# Mutating an antibody against a tail assembly chaperone

The target is a tail assembly chaperone, or possibly one domain of it. Its binding site spans helices and loops, mixing hydrophobic side chains with acidic and basic ones.

Target: MEAIKLDIDTAVKLINDAIEERGEDYVYPKEPGRDCLYVHTDSVWDPDEEEYVYSEGTTPGCLVGLAFAKAGVPLEEFAPFEGSDAEALIDGFEAKGIVTDVDPKVKNLLYRAQFLQDSGSSWGQARKAAYAESLGCNPDGTMIDGN

Starting antibody Fv: VH: EVQLVQSGAEVKKPGASVKVSCKASGYSLTFYISYWVRQAPGQGLEWIGEIFALDDLTNFNEKFKSRATLTVDTSTSTAYLELSSLRSEDTAVYYCAREYRYDYWGQGTLVTVSS VL: DIQMTQSPSSLSASVGDRVTITCKASQNIYGSLAWFQQKPGKAPKGLIYSASRLQSGVPSRFSGSGSGTDFTLTISSLQPEDFATYYCQQNNGDSWTFGQGTKVEIK

Modelled complex:
């Protein structure tokens, strides 16, 4: 795949597209005592064994995971970074040539959105706060007056 | 610059309530998690809970959940901790803070609970 | 609840010494660990977040390492201003637990 230029416009698009897919009111179902997972292992009821069977790496999980998956990052690329924050993920992706030209504000933006998601915030509200703090703008791209 | 300024020391009797204020300047309380920590004399740090006003989200240490209330008044840029049914074990310095990555703390508020 | 256990509870060291403080979590917390410094009569100050990332303005002599359950704070060359109590803290976004603290004293 071609490297993703991780500038502000790209990051905003990736976040907005992820939220559009799952909805602004979506609250990530984080396991207690754990950070989000970039990739989820789906569970399927096995009627023969009468138990849930888990499969590896089948769907994008949290906000940052879904954002990069929609940008074309293969799901297996997330595995080394599970349990790490979004800044570590981006640094790792940059070292592997998955992303390039990383804007420092983007690292803060994605870290912030992930942190709020992990605190129990809805994705719409996590975006709103992350955009205000990192970019000084509303979710629609308009600047916040009185900054 | 970011500042968190807390209300002054309080002396309370057992069974009373206390409300500690934390006035923020240099940023909007709406967009940041505010959290509360206490420290009994000669003891370590103990997390009480947190509030994210934008999403009306609160999370508490289970130890305090039944007695603690966290609020934010965005019009005055002030966060509040209210702790009810006070006991002598609640004697501590109470700190407000903005999420630790950005590491801004209030100066602390001593609450003394004694008969 | 996740419990955080620090070692040692206190230590005595001289300026220039390498100091190592460890923190153990009762269960896997991955990299969700912070380190704080507190001097007498002062509010805590953040040093490290996400196990190994220095807070802005923290001297490079401080470093953090570890993942899972075992974490280490290292001060490579102790300075006079580093005599303080140090706390580790797990933070998974919806709950927080501090270690009991490690007091670093001048020898």

All structures and changes in binding here are computed, not measured. Numbering is sequential along each chain. Antibody residues are marked heavy or light, and the rest belong to the target. Each round mutates the parent, the best design so far.

## Round 1: heavy Leu54Asp, light Tyr30Thr/Gly93Asp

Heavy Leu54 rests against Gln125, Lys128 and Ala129, while light Tyr30 and Gly93 hydrogen-bond to Arg34 and Ser119, respectively. Predicted affinity falls sharply, and no reliable binding pose emerges. Placing a charge where leucine packed may contribute.

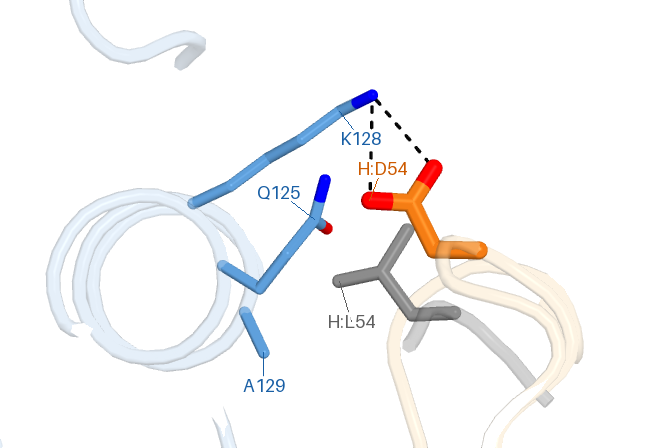
Heavy Leu54Asp beside Gln125, Lys128 and Ala129, with the old side chain gray, the new orange and target residues blue. In every panel, a dashed line is a polar contact in that particular model; a bond that most other predictions lack is treated as absent in the text.

## Round 2: heavy Tyr32Ala/Leu54His, light Tyr30Ser/Gly93Ser

The same positions change, along with heavy Tyr32, which touches Glu133. The variant greatly underperforms in silico and cannot be placed confidently. Trimming both tyrosines plausibly removes useful packing surface.

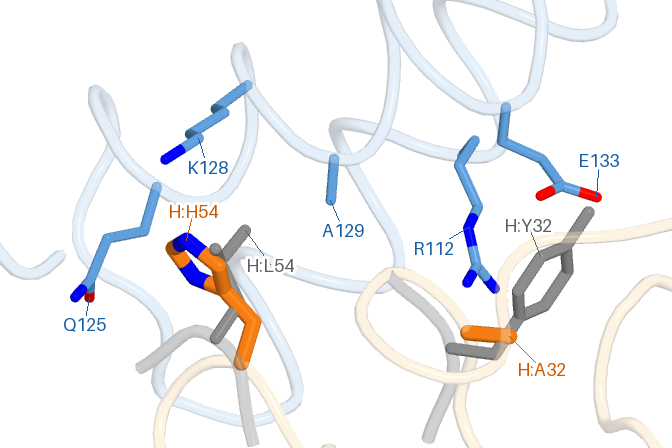
Heavy Tyr32Ala/Leu54His near Arg112, Gln125 and Glu133.

## Round 3: heavy Phe31Trp/Ile33Asn, light Ser50Pro

Heavy Phe31 covers Ala129 and Ala132, heavy Ile33 meets Phe115 and Leu116, and light Ser50 hydrogen-bonds to Asp85. The set is predicted to be strongly deleterious. Its pose is uncertain, but asparagine probably suits the hydrophobic patch poorly, and proline lacks serine's hydroxyl.

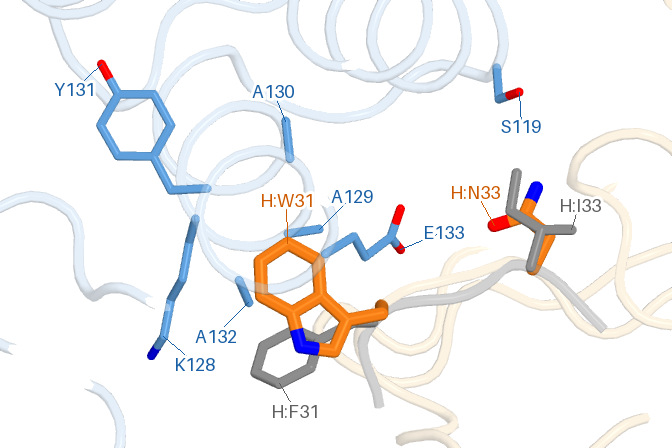
Heavy Phe31Trp/Ile33Asn overlaid on the parent's pose, near Ser119, Ala129 and Ala132.

## Round 4: heavy Tyr32Lys/Leu54Arg/Asp55Glu/Leu57Phe

Besides heavy Tyr32 and Leu54, this replaces heavy Asp55, which hydrogen-bonds to Ser121 and Ser122, and heavy Leu57, which lies against Ser119 and Gly120. Predicted affinity is far lower, with no dependable pose. Larger side chains may crowd this serine-rich turn.

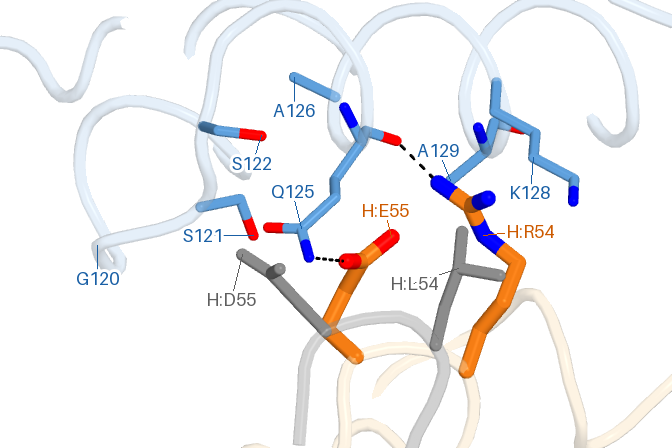
Heavy Leu54Arg/Asp55Glu near Ser121, Gln125 and Lys128.

## Round 5: heavy Asp55Val, light Ser50Thr/Arg53Tyr

Heavy Asp55 holds that turn, light Ser50 bonds to Asp85, and light Arg53 forms salt bridges with Asp85 and Glu87. In silico, the variant underperforms badly. Its placement is unresolved, though losing charged side chains at both sites is a likely cause.

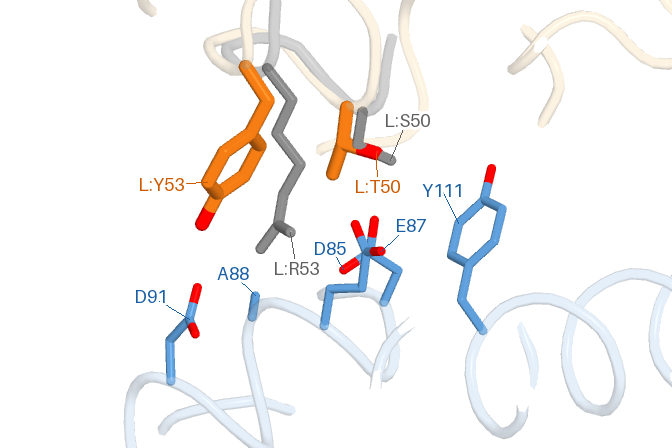
Light Ser50Thr/Arg53Tyr overlaid on the parent's pose, near Asp85 and Glu87.

## Round 6: heavy Tyr32His/Phe52Leu, light Tyr30Trp/Ser50Gln

Heavy Phe52 sits among Leu116, Ser121 and Ala129, while the other residues contact Glu133, Arg34 and Asp85. Predicted affinity falls steeply. Without a trustworthy pose, the cause is unclear, and the starting design remains the parent.

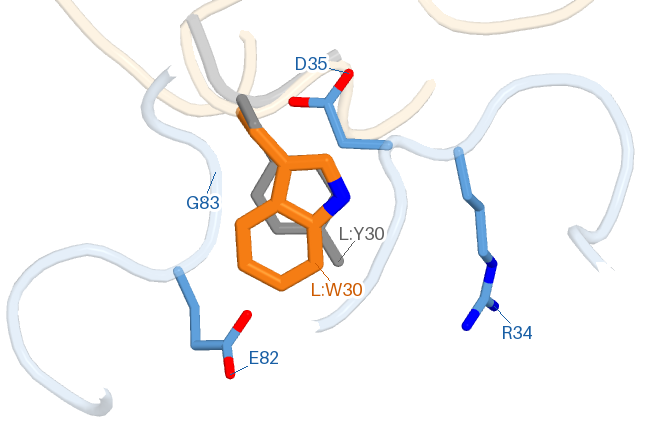
Light Tyr30Trp near Arg34 and Gly83.

## Round 7: light Ser32Tyr/Asn92Tyr/Asp94Tyr

Light Ser32 hydrogen-bonds to Asp35, light Asn92 contacts Lys30, Gly33 and Arg34, and light Asp94 pairs with Lys30. This variant outperforms the parent in silico and replaces it.

Light Tyr32 now leans on Asp35, light Tyr92 hydrogen-bonds to the backbone of Gly33 and Arg34, and light Tyr94 meets Lys30 and Ser119. Broader aromatic coverage of this loop seems to outweigh the lost salt bridge.

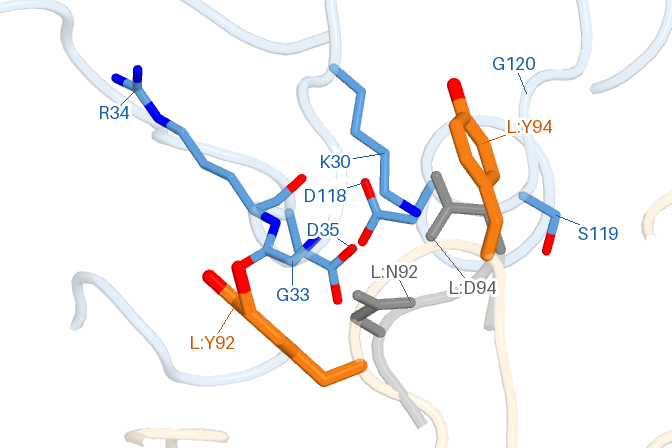
Light Asn92Tyr/Asp94Tyr near Lys30, Gly33, Arg34 and Ser119.

## Round 8: heavy Tyr32Ile/Arg101His, light Tyr92Trp

Heavy Tyr32 touches Arg112 and Glu133, heavy Arg101 pairs with Glu87, and light Tyr92 holds the Gly33 loop. Predicted affinity is lower.

Heavy His101 offers Glu87 only a hydrogen bond, light Trp92 loses the bond to Arg34, and heavy Ile32 keeps just Glu133. The bridge from heavy Glu99 to Arg112 also disappears, suggesting that weaker charge pairing contributes.

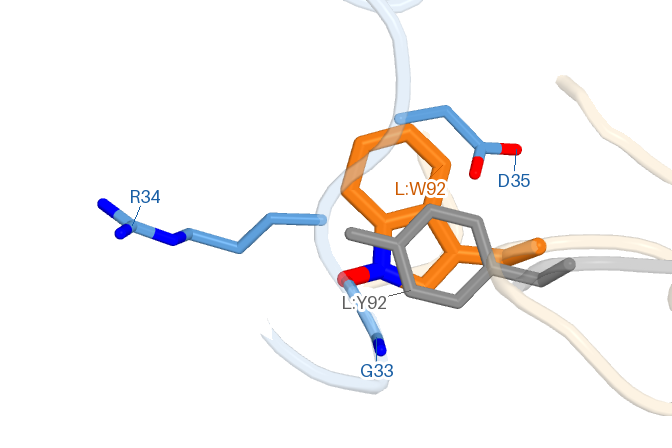
Light Tyr92Trp beside Gly33, Arg34 and Asp35.

## Round 9: heavy Ser28Asn/Tyr100His, light Asn91Tyr

Heavy Ser28 has no stable contact, heavy Tyr100 grazes Tyr111, and light Asn91 brushes Asp35 and Phe115. The mutations are predicted to be beneficial together and are kept.

Light Tyr91 packs against Phe115 and bonds through its backbone to Arg34. The new heavy residues hardly engage, but neighboring heavy Tyr102 gains Arg112 and Glu133. Either set of new contacts could explain the gain.

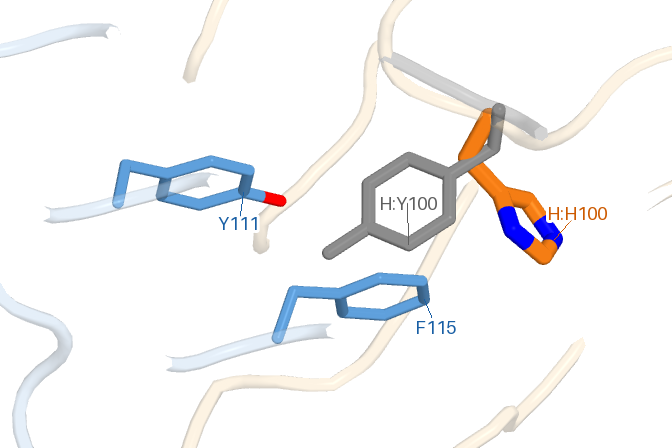
Heavy Tyr100His near Tyr111 and Phe115.

## Round 10: heavy Phe31Tyr/Arg101Lys/Tyr102Phe, light Ser95Pro

Heavy Phe31 contacts Arg112, Ala129 and Ala132, heavy Arg101 pairs with Glu87, and heavy Tyr102 hydrogen-bonds to Asn108 and Glu133. Light Ser95 has no lasting partner. Predicted affinity rises, making this the parent.

Heavy Tyr31 gives up Arg112 but reaches Lys128 and Ile144, and heavy Lys101 preserves the salt bridge. Heavy Phe102 disengages while heavy His100 picks up Glu133. Light Pro95 stays off the target but might stiffen its loop. No single mutation can take the credit.

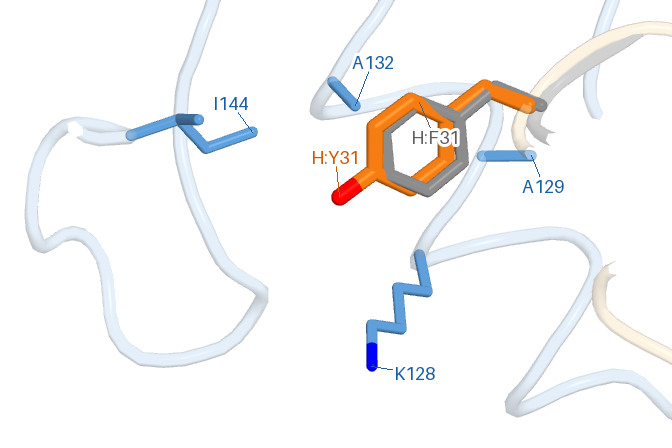
Heavy Phe31Tyr among Lys128, Ala129, Ala132 and Ile144.

## Round 11: heavy Tyr32Thr, light Arg53Leu/Tyr92Arg

Heavy Tyr32 touches Glu133, light Arg53 bridges Asp85 and Glu87, and light Tyr92 lies along Arg34 and Asp35. The combination is predicted to be highly deleterious.

Light Arg92 gains a salt bridge to Asp35, but heavy Thr32 and light Leu53 scarcely reach the target. The new pairing apparently cannot offset the lost bridges and packing.

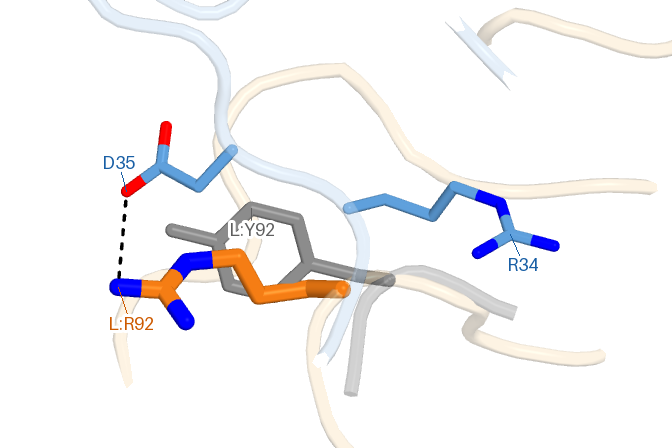
Light Tyr92Arg beside Arg34 and Asp35.

## Round 12: heavy Asp55Tyr/Glu99Tyr/His100Leu

Heavy Asp55 bonds to Ser121 and Ser122, heavy Glu99 pairs with Arg112, and heavy His100 bonds to Glu133. Predicted affinity is much lower. No convincing complex emerges, perhaps because bulky, uncharged replacements disrupt these polar links.

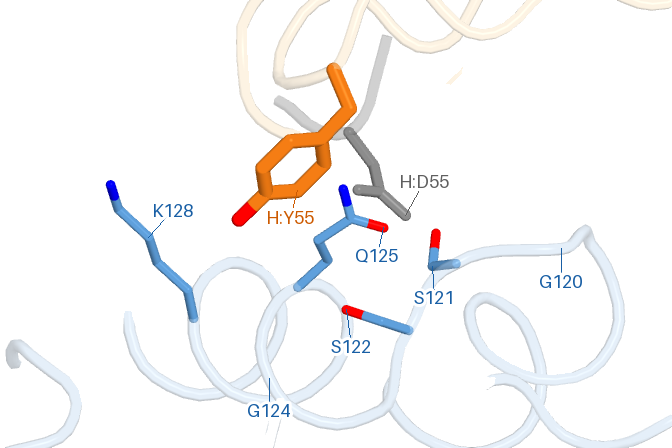
Heavy Asp55Tyr near Ser121, Ser122 and Gln125.

## Round 13: light Tyr49Pro/Tyr91Leu/Tyr94Asp

Light Tyr49, a framework residue, contacts Glu87 and Tyr111, and light Tyr91 meets Phe115. In this parent, light Tyr94 covers Pro32 and Gly33 and hydrogen-bonds to Arg34 and Ser119. The variant underperforms in silico by a wide margin.

None of the replacements keeps a stable contact, probably because they lack tyrosine's reach.

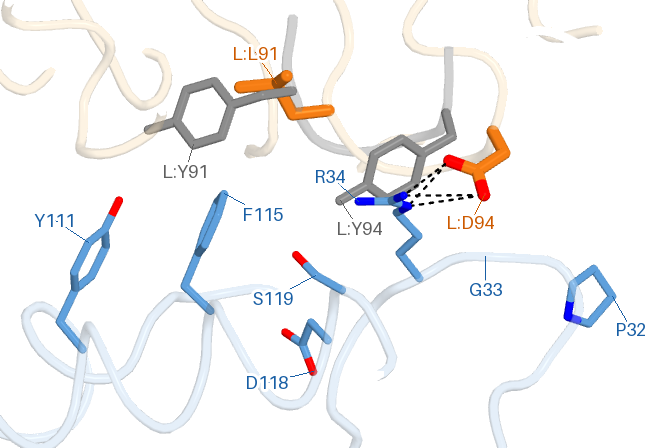
Light Tyr91Leu/Tyr94Asp near Pro32, Arg34, Phe115 and Ser119.

## Round 14: heavy Tyr31Asp/Leu57Arg/Glu99Asp

Heavy Tyr31 covers the patch around Ala129, heavy Leu57 lines Ser119 to Ser121, and heavy Glu99 pairs with Arg112. Predicted affinity falls a long way.

Heavy Arg57 adds hydrogen bonds to Ser119 and Ser121. However, heavy Asp31 trades its packing for a backbone bond to Arg112, and heavy Asp99 loses the salt bridge. Aspartate has the same charge as glutamate but seems too short here.

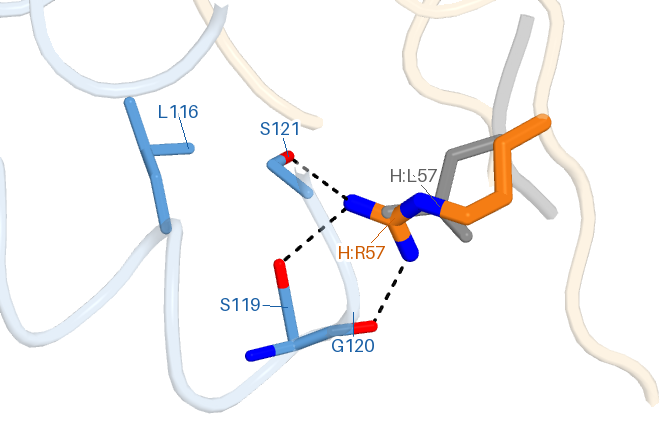
Heavy Leu57Arg near Ser119, Gly120 and Ser121.

## Round 15: light Ser50Arg/Arg53Tyr/Tyr91Ser

Light Ser50 bonds to Asp85, light Arg53 bridges Asp85 and Glu87, and light Tyr91 contacts Arg34 and Phe115. These mutations are predicted to be severely deleterious as a group.

Light Arg50 pairs with Asp85, but light Tyr53 and Ser91 lose hold. Relocating the positive charge appears insufficient to replace the Glu87 bridge and aromatic packing.

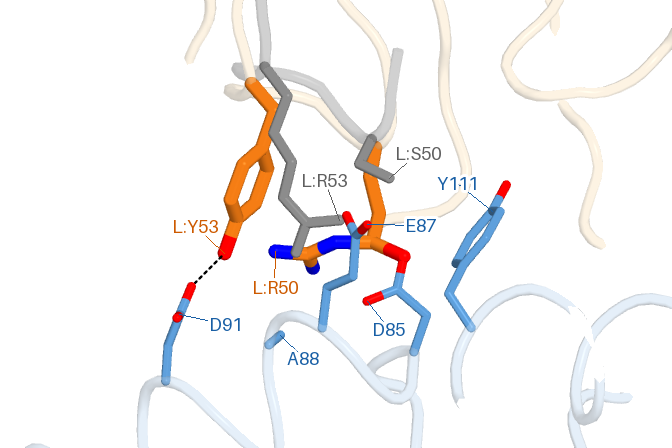
Light Ser50Arg/Arg53Tyr near Asp85, Glu87 and Tyr111.

## What this target wants

The best design comes from round 10 and carries the mutations of rounds 7, 9 and 10. Its modelled interface is confident, and its predicted affinity is far higher than the starting antibody's.

Final sequence: VH: EVQLVQSGAEVKKPGASVKVSCKASGYNLTYYISYWVRQAPGQGLEWIGEIFALDDLTNFNEKFKSRATLTVDTSTSTAYLELSSLRSEDTAVYYCAREHKFDYWGQGTLVTVSS VL: DIQMTQSPSSLSASVGDRVTITCKASQNIYGYLAWFQQKPGKAPKGLIYSASRLQSGVPSRFSGSGSGTDFTLTISSLQPEDFATYYCQQYYGYPWTFGQGTKVEIK

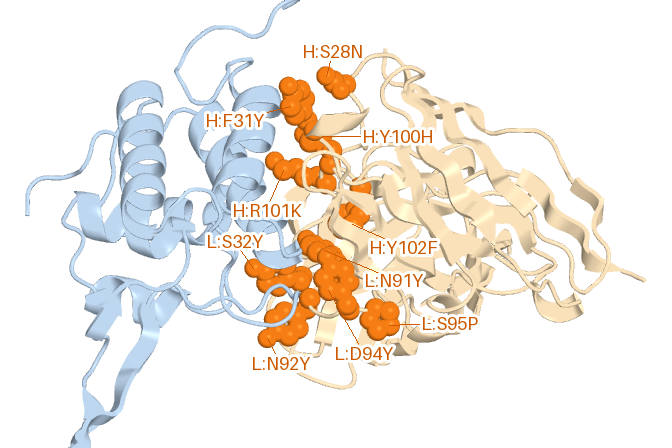
The final complex, with the target pale blue, the antibody pale orange and mutated side chains as orange spheres.

Because mutations came in groups, individual preferences are inferences. The predictions favor tyrosines at light 32, 91, 92 and 94, around the Arg34 loop and Phe115, and at light 49 against Tyr111. They also favor aromatic or hydrophobic side chains at heavy 31, 32, 33, 52 and 54 along the helices.

Charges fare best when both sign and reach match: light Arg53 for Asp85 and Glu87, lysine or arginine at heavy 101 for Glu87, and heavy Glu99 for Arg112. Heavy Asp55 and light Ser50 supply compact hydrogen-bonding groups. The predictions argue against shrinking the contacting aromatics, putting polar groups on hydrophobic patches, or giving up the bridges to Glu87 and Arg112, even when new bonds form elsewhere.